# Fitting a helical minibinder to an endonuclease

The site on this endonuclease mixes aromatic and aliphatic side chains with amides and charged groups. A binder must cover the greasy parts while supplying partners for the polar groups it takes away from water. Ours is a minibinder of 79 residues in three helices.

Target sequence: MRELPKDFAEEIYIQDYIIKPKYDKVFDLSPAVAHKLIDAGVNTGTGRSSRWFQESLNGLNRGGKDYANIVVDGSVGSGTLNAYAKLQQVRGKVLACQMVIKIVDAKQANHYLSLTNLKEFTPGWISHRIGNVPISKCEDEK

Starting binder: DRVQDLLIELRRTLKAAFLEVKDPSDLPFIDFMTARAENFLMEYSEAKSEKEKEKWAKKILVDLSYLDMFVEQKRRERQ

All structures and outcomes here are computed by a structural model, and remain unverified by experiment. Each mutant is built on, and compared with, the best design so far, called the template. Mutations are always in the binder.

## Helix 1 and the flanks of the interface

Good or bad for binding: leucine 7 to valine, leucine 10 to phenylalanine and serine 49 to threonine?

Prediction: Good, and this mutant becomes the template. Val7 gives up the target's Glu120 but still touches its Phe121, which Phe10 now reaches too. Loop position 49 stays clear of the target. Pairing aromatic rings plausibly helps, although Phe10 is not tested alone.

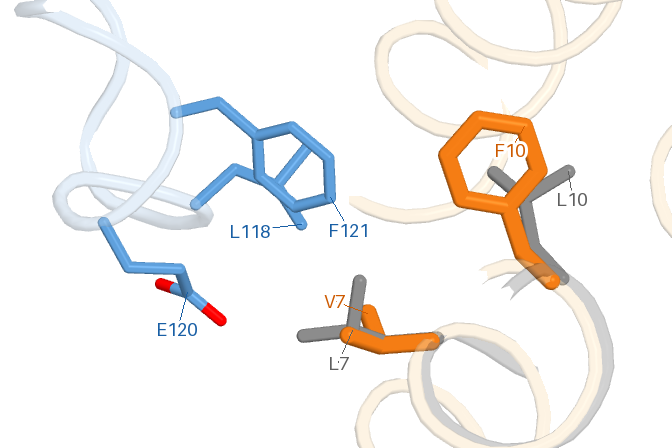
Leucine 7 to valine and leucine 10 to phenylalanine near target Leu118, Glu120 and Phe121, with old side chains gray, new ones orange and target residues blue. Each close-up shows one of several predicted models, with close polar atoms joined by dashes; the discussion ignores those that don't recur across predictions.

How would you classify arginine 11 to histidine, glutamate 50 to proline and glutamine 73 to glutamate: enhancing, neutral or detrimental?

Prediction: Neutral, so the template stays. His11 settles against target Phe121, while binder Ser45 loses its hydrogen bond to the backbone of target Asn117. In helix 3, position 50 makes no lasting contact and position 73 still only grazes the target's N-terminus.

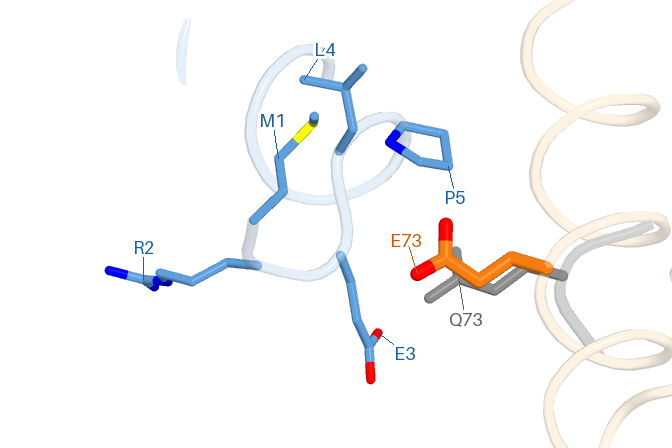
Glutamine 73 to glutamate beside target Met1 through Pro5.

Do arginine 36 to lysine, leucine 41 to isoleucine and phenylalanine 70 to leucine strengthen binding?

Prediction: No, binding gets weaker. Lys36 keeps arginine's contact with target Tyr17, and position 70 remains marginal. Ile41 holds target Leu118 but loses Phe121, while binder Met42 and Ser45 leave target Tyr112 and Asn117, respectively. Isoleucine's branch near the backbone may fit this part of helix 2 poorly.

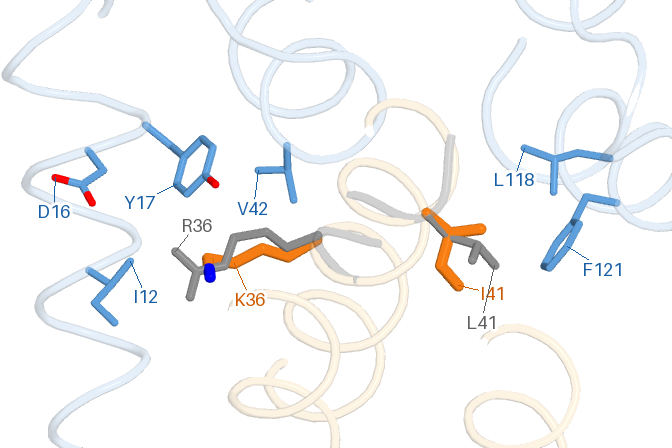
Arginine 36 to lysine and leucine 41 to isoleucine, with target Tyr17, Leu118 and Phe121.

Are valine 7 to leucine, glutamine 73 to glutamate and arginine 76 to glutamate good or bad for binding?

Prediction: Bad. Leu7 touches target Phe121 as valine does, Glu73 rests on target Pro5, and position 76 stays out of contact. Binder Arg11 gains a salt bridge to target Glu120, but binder Ser45 leaves target Asn117 and binder Lys74 approaches the like-charged target Lys6. The cost may lie in such indirect shifts.

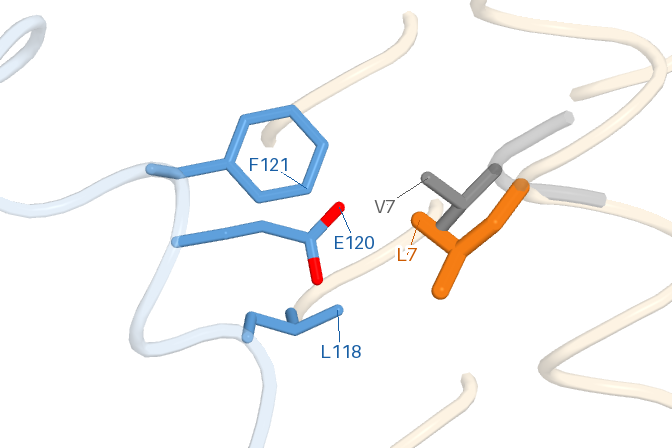
Valine 7 to leucine near target Leu118, Glu120 and Phe121.

## Along the face of helix 2

Classify phenylalanine 29 to tyrosine, aspartate 31 to leucine and phenylalanine 40 to serine by their effect on affinity.

Prediction: Strongly detrimental. Tyr29 preserves the packing on target Pro5, Lys6 and Ala9. Leu31 cannot replace aspartate's salt bridge to target Arg129, although binder Glu38 picks up that arginine. Ser40 drops a faint contact with target Tyr17, and losing a large ring might also loosen the binder's fold.

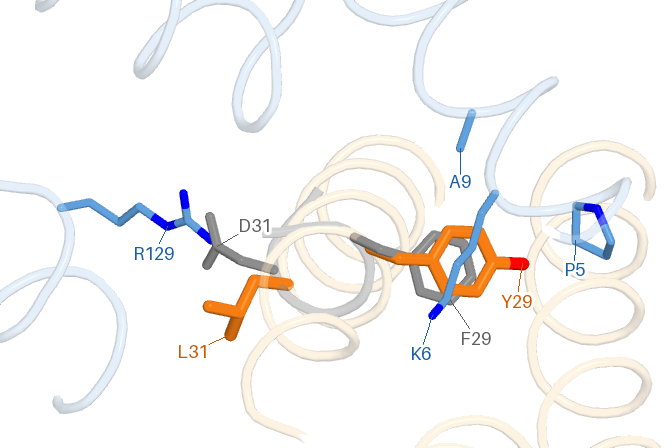
Phenylalanine 29 to tyrosine and aspartate 31 to leucine, with target Pro5, Lys6, Ala9 and Arg129.

Is binding stronger with phenylalanine 29 to leucine, phenylalanine 70 to leucine and glutamine 73 to arginine?

Prediction: No, it is weaker. Leu29 retains target Lys6 but lets go of Pro5 and Ala9. Leu70 loses its light touch on the target, and Arg73 remains peripheral. Leucine is probably too small to cover the stretch of target helix that the ring at 29 spans.

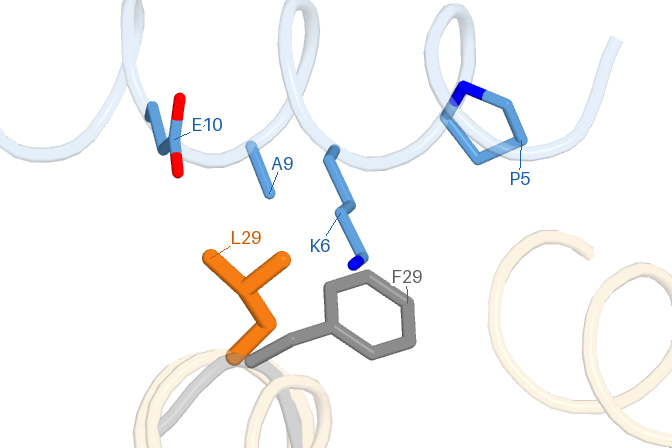
Phenylalanine 29 to leucine beside target Pro5, Lys6, Ala9 and Glu10.

Good or bad for binding: phenylalanine 29 to leucine, alanine 35 to lysine and serine 45 to glycine?

Prediction: Very bad. Leu29 again misses target Pro5. Lys35 keeps alanine's hold on target Asn43 and adds a salt bridge to target Asp39, but also presses against Val42 and the positive Arg129. Gly45 keeps the backbone hydrogen bond to target Asn117 without serine's packing on Asn117 and Leu118. Crowding at 35 and a helix loosened by glycine could outweigh the new ion pair.

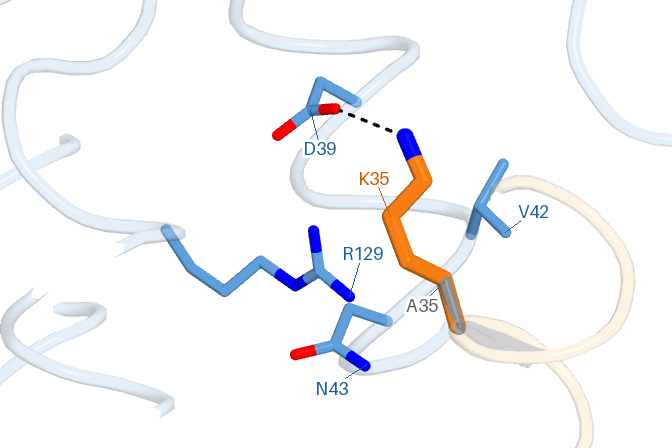
Alanine 35 to lysine among target Asp39, Val42, Asn43 and Arg129.

Are phenylalanine 32 to leucine, methionine 42 to histidine and glutamine 73 to tyrosine enhancing, neutral or detrimental?

Prediction: Strongly detrimental, and the model cannot place the binder reliably, so the new contacts are unknown. In the template, Phe32 nestles among target Ala9, Ile12, Tyr13, Tyr17 and Val42, while Met42 lies against target Asn43, Tyr112, Leu115, Leu118 and Trp125. Shrinking one apparent anchor and making the other polar seems a likelier cause than changing peripheral position 73.

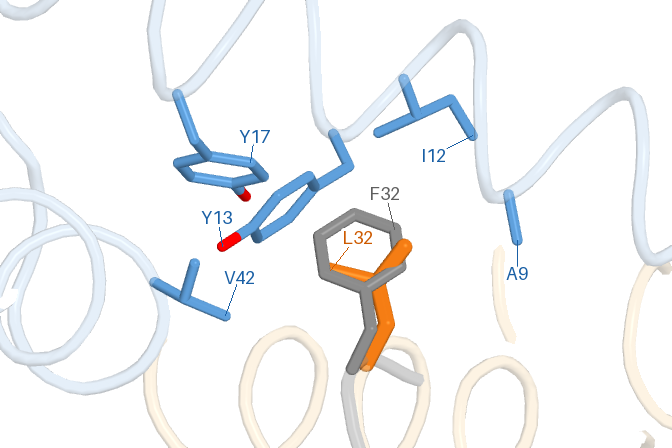
Phenylalanine 32 to leucine, with target Ala9, Ile12, Tyr13, Tyr17 and Val42.

Do aspartate 31 to serine, arginine 36 to histidine and glutamate 38 to leucine tighten binding?

Prediction: No, they weaken it. His36 adds a hydrogen bond to target Tyr17, but Ser31 forfeits the salt bridge to target Arg129. Leu38 lies against target Phe121 and Trp125 yet cannot accept glutamate's hydrogen bonds from Asn43 and Trp125. Greasy contact appears to be a poor substitute for these polar pairings.

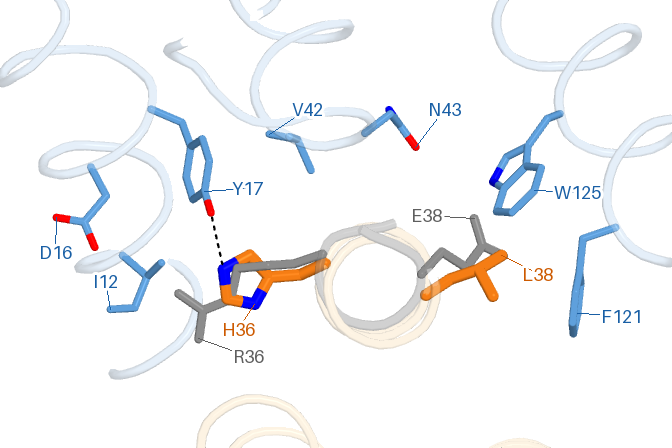
Glutamate 38 to leucine and arginine 36 to histidine, with target Tyr17, Asn43, Phe121 and Trp125.

## Around target Thr44 and the outer contacts

Are valine 3 to leucine, lysine 22 to glutamate and asparagine 39 to histidine good or bad for binding?

Prediction: Good, and this mutant is the new template. Where valine only brushes target Leu118, the longer Leu3 lies against both Asn117 and Leu118. His39 keeps target Asn43 and Thr44, reaches Gly45 and hydrogen-bonds to the Thr44 backbone. Loop position 22 stays out of contact. Either Leu3 or His39 could explain the gain.

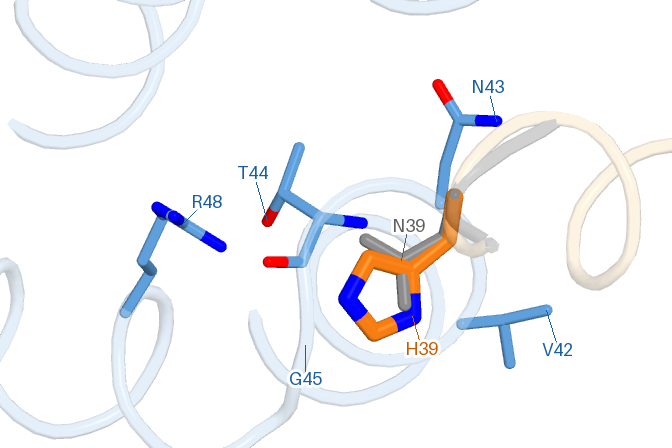
Asparagine 39 to histidine beside target Asn43, Thr44 and Gly45.

How would you classify arginine 11 to glutamine, threonine 34 to serine and histidine 39 to asparagine?

Prediction: Neutral, and the template is kept. Gln11 loosens arginine's contact with target Phe121, and position 34 has no regular partner. Asn39 surrenders target Gly45 and the hydrogen bond to Thr44 at little apparent cost. This suggests that histidine is dispensable and that Leu3 may account for more of the previous gain.

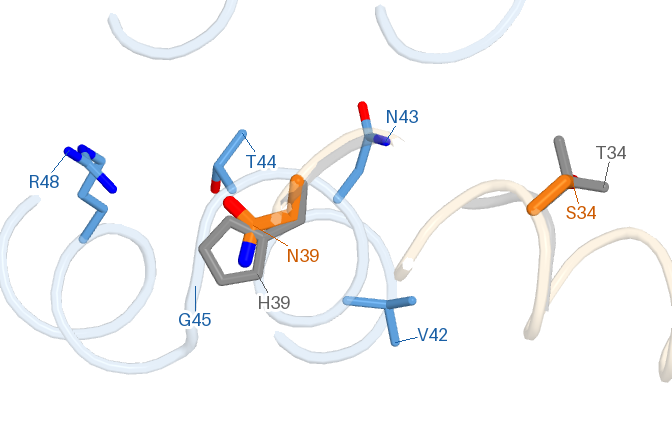
Histidine 39 to asparagine and threonine 34 to serine, with target Asn43, Thr44 and Gly45.

Do arginine 11 to isoleucine, aspartate 26 to glutamate and phenylalanine 70 to alanine strengthen binding?

Prediction: No, binding gets weaker. Glu26 preserves the salt bridge to target Lys6, Ala70 trades Lys6 for Pro5, and Ile11 only skims target Phe121. In helix 1, Leu3 leaves target Asn117 and Leu118, and Val7 leaves Phe121, though binder Ile8 now reaches that ring. A shift of this helix may be responsible.

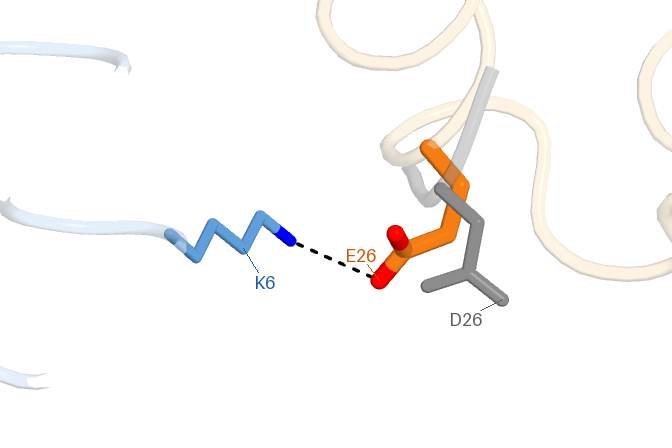
Aspartate 26 to glutamate opposite target Lys6.

## The aromatic surfaces and their polar neighbours

Good or bad for binding: phenylalanine 29 to methionine, phenylalanine 32 to serine and glutamate 46 to aspartate?

Prediction: Very bad. Met29 covers the same target residues as the ring, but Ser32 retains only Tyr13 from its hydrophobic pocket. The shorter Asp46 loses its hydrogen bonding to target Thr116 and most contact with Leu115. Binder Asp26 also parts from target Lys6. The emptied pocket is the leading suspect.

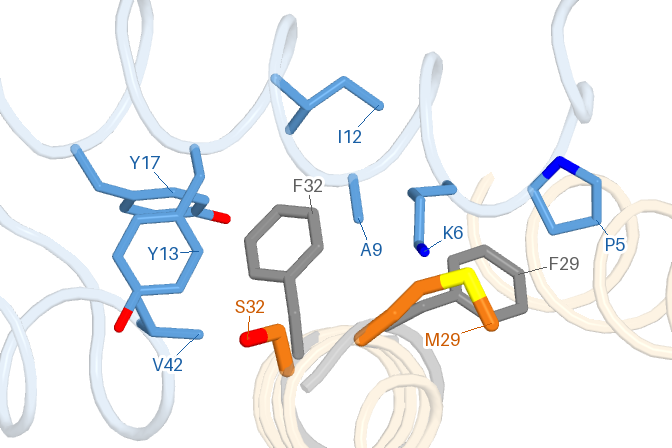
Phenylalanine 32 to serine and phenylalanine 29 to methionine, with target Pro5, Lys6, Ala9, Ile12, Tyr13, Tyr17 and Val42.

Classify serine 25 to histidine, phenylalanine 32 to methionine and histidine 39 to glutamate by their effect on affinity.

Prediction: Strongly detrimental. Met32 reaches target Ala9 and Tyr13 but misses Ile12, Tyr17 and Val42. Glu39 keeps histidine's packing without the hydrogen bond to target Thr44, and His25 loses a glancing contact with target Lys6. Asn39 does without that bond too, so suspicion falls on position 32, though the new charge at 39 may contribute.

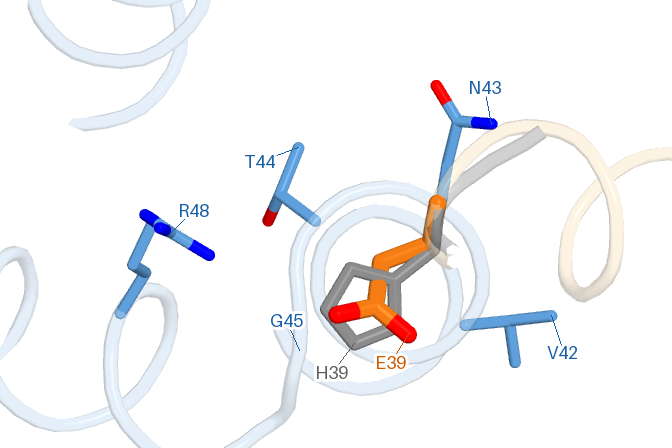
Histidine 39 to glutamate near target Asn43, Thr44, Gly45 and Arg48.

Is binding stronger with alanine 35 to asparagine, glutamate 38 to phenylalanine and methionine 69 to glutamate?

Prediction: No, it is weaker. Asn35 hydrogen-bonds to target Asn43 and Arg129, and Glu69 still touches target Pro5. Phe38 packs against target Phe121 and Trp125 but, like leucine, sacrifices glutamate's hydrogen bonds. Binder Phe10 again loses Phe121, as it does with Leu38. The lost polar pairing at 38 is a plausible common cause.

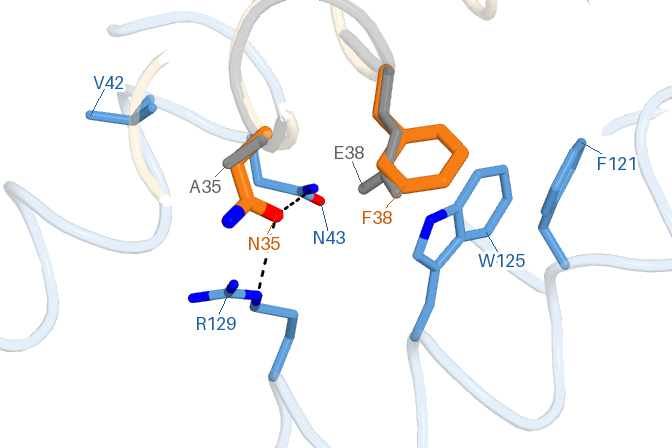
Glutamate 38 to phenylalanine and alanine 35 to asparagine, with target Asn43, Phe121, Trp125 and Arg129.

Are arginine 11 to glutamine, leucine 19 to alanine and methionine 33 to isoleucine good or bad for binding?

Prediction: Neither, so the template stands. Gln11 again relaxes the contact with target Phe121, position 19 stays off the interface, and position 33 still just grazes target Ala9. These positions seem tolerant of such changes.

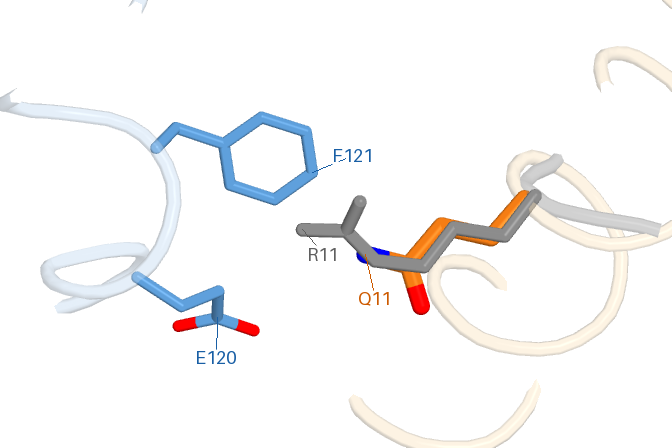
Arginine 11 to glutamine beside target Glu120 and Phe121.

## What this target asks of a binder

The best design carries valine 3 to leucine, leucine 7 to valine, leucine 10 to phenylalanine, lysine 22 to glutamate, asparagine 39 to histidine and serine 49 to threonine. It is predicted to bind far better than the start, with a confidently modelled interface.

Final binder: DRLQDLVIEFRRTLKAAFLEVEDPSDLPFIDFMTARAEHFLMEYSEAKTEKEKEKWAKKILVDLSYLDMFVEQKRRERQ

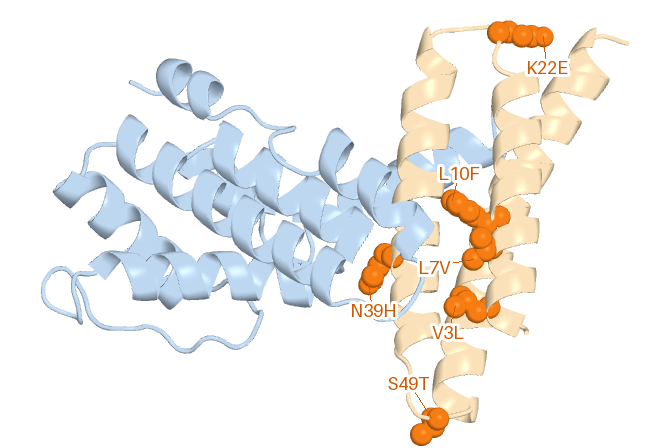
The final complex, with the target pale blue, the binder pale orange and side chains that differ from the start as orange spheres.

With mutations always tested in groups, individual roles remain inferences. The predictions favor an interface carried by helix 2: Phe32 filling the pocket by target Tyr13 and Tyr17, Phe29 spanning target Pro5 to Ala9, and a flexible, nonpolar Met42 against target Leu118 and Trp125. From helix 1, they favor Leu3, Val7 and Phe10 covering target Leu118 and Phe121.

They also favor well-placed acids: Asp26 for target Lys6, Asp31 for Arg129, Glu38 for Asn43 and Trp125, and Glu46 for Thr116. Position 35 seems best kept small, while 39 accepts histidine or asparagine. The changes to avoid, on these predictions, are smaller side chains at 29 or 32, hydrophobic ones at 31 or 38, histidine at 42 and glycine at 45.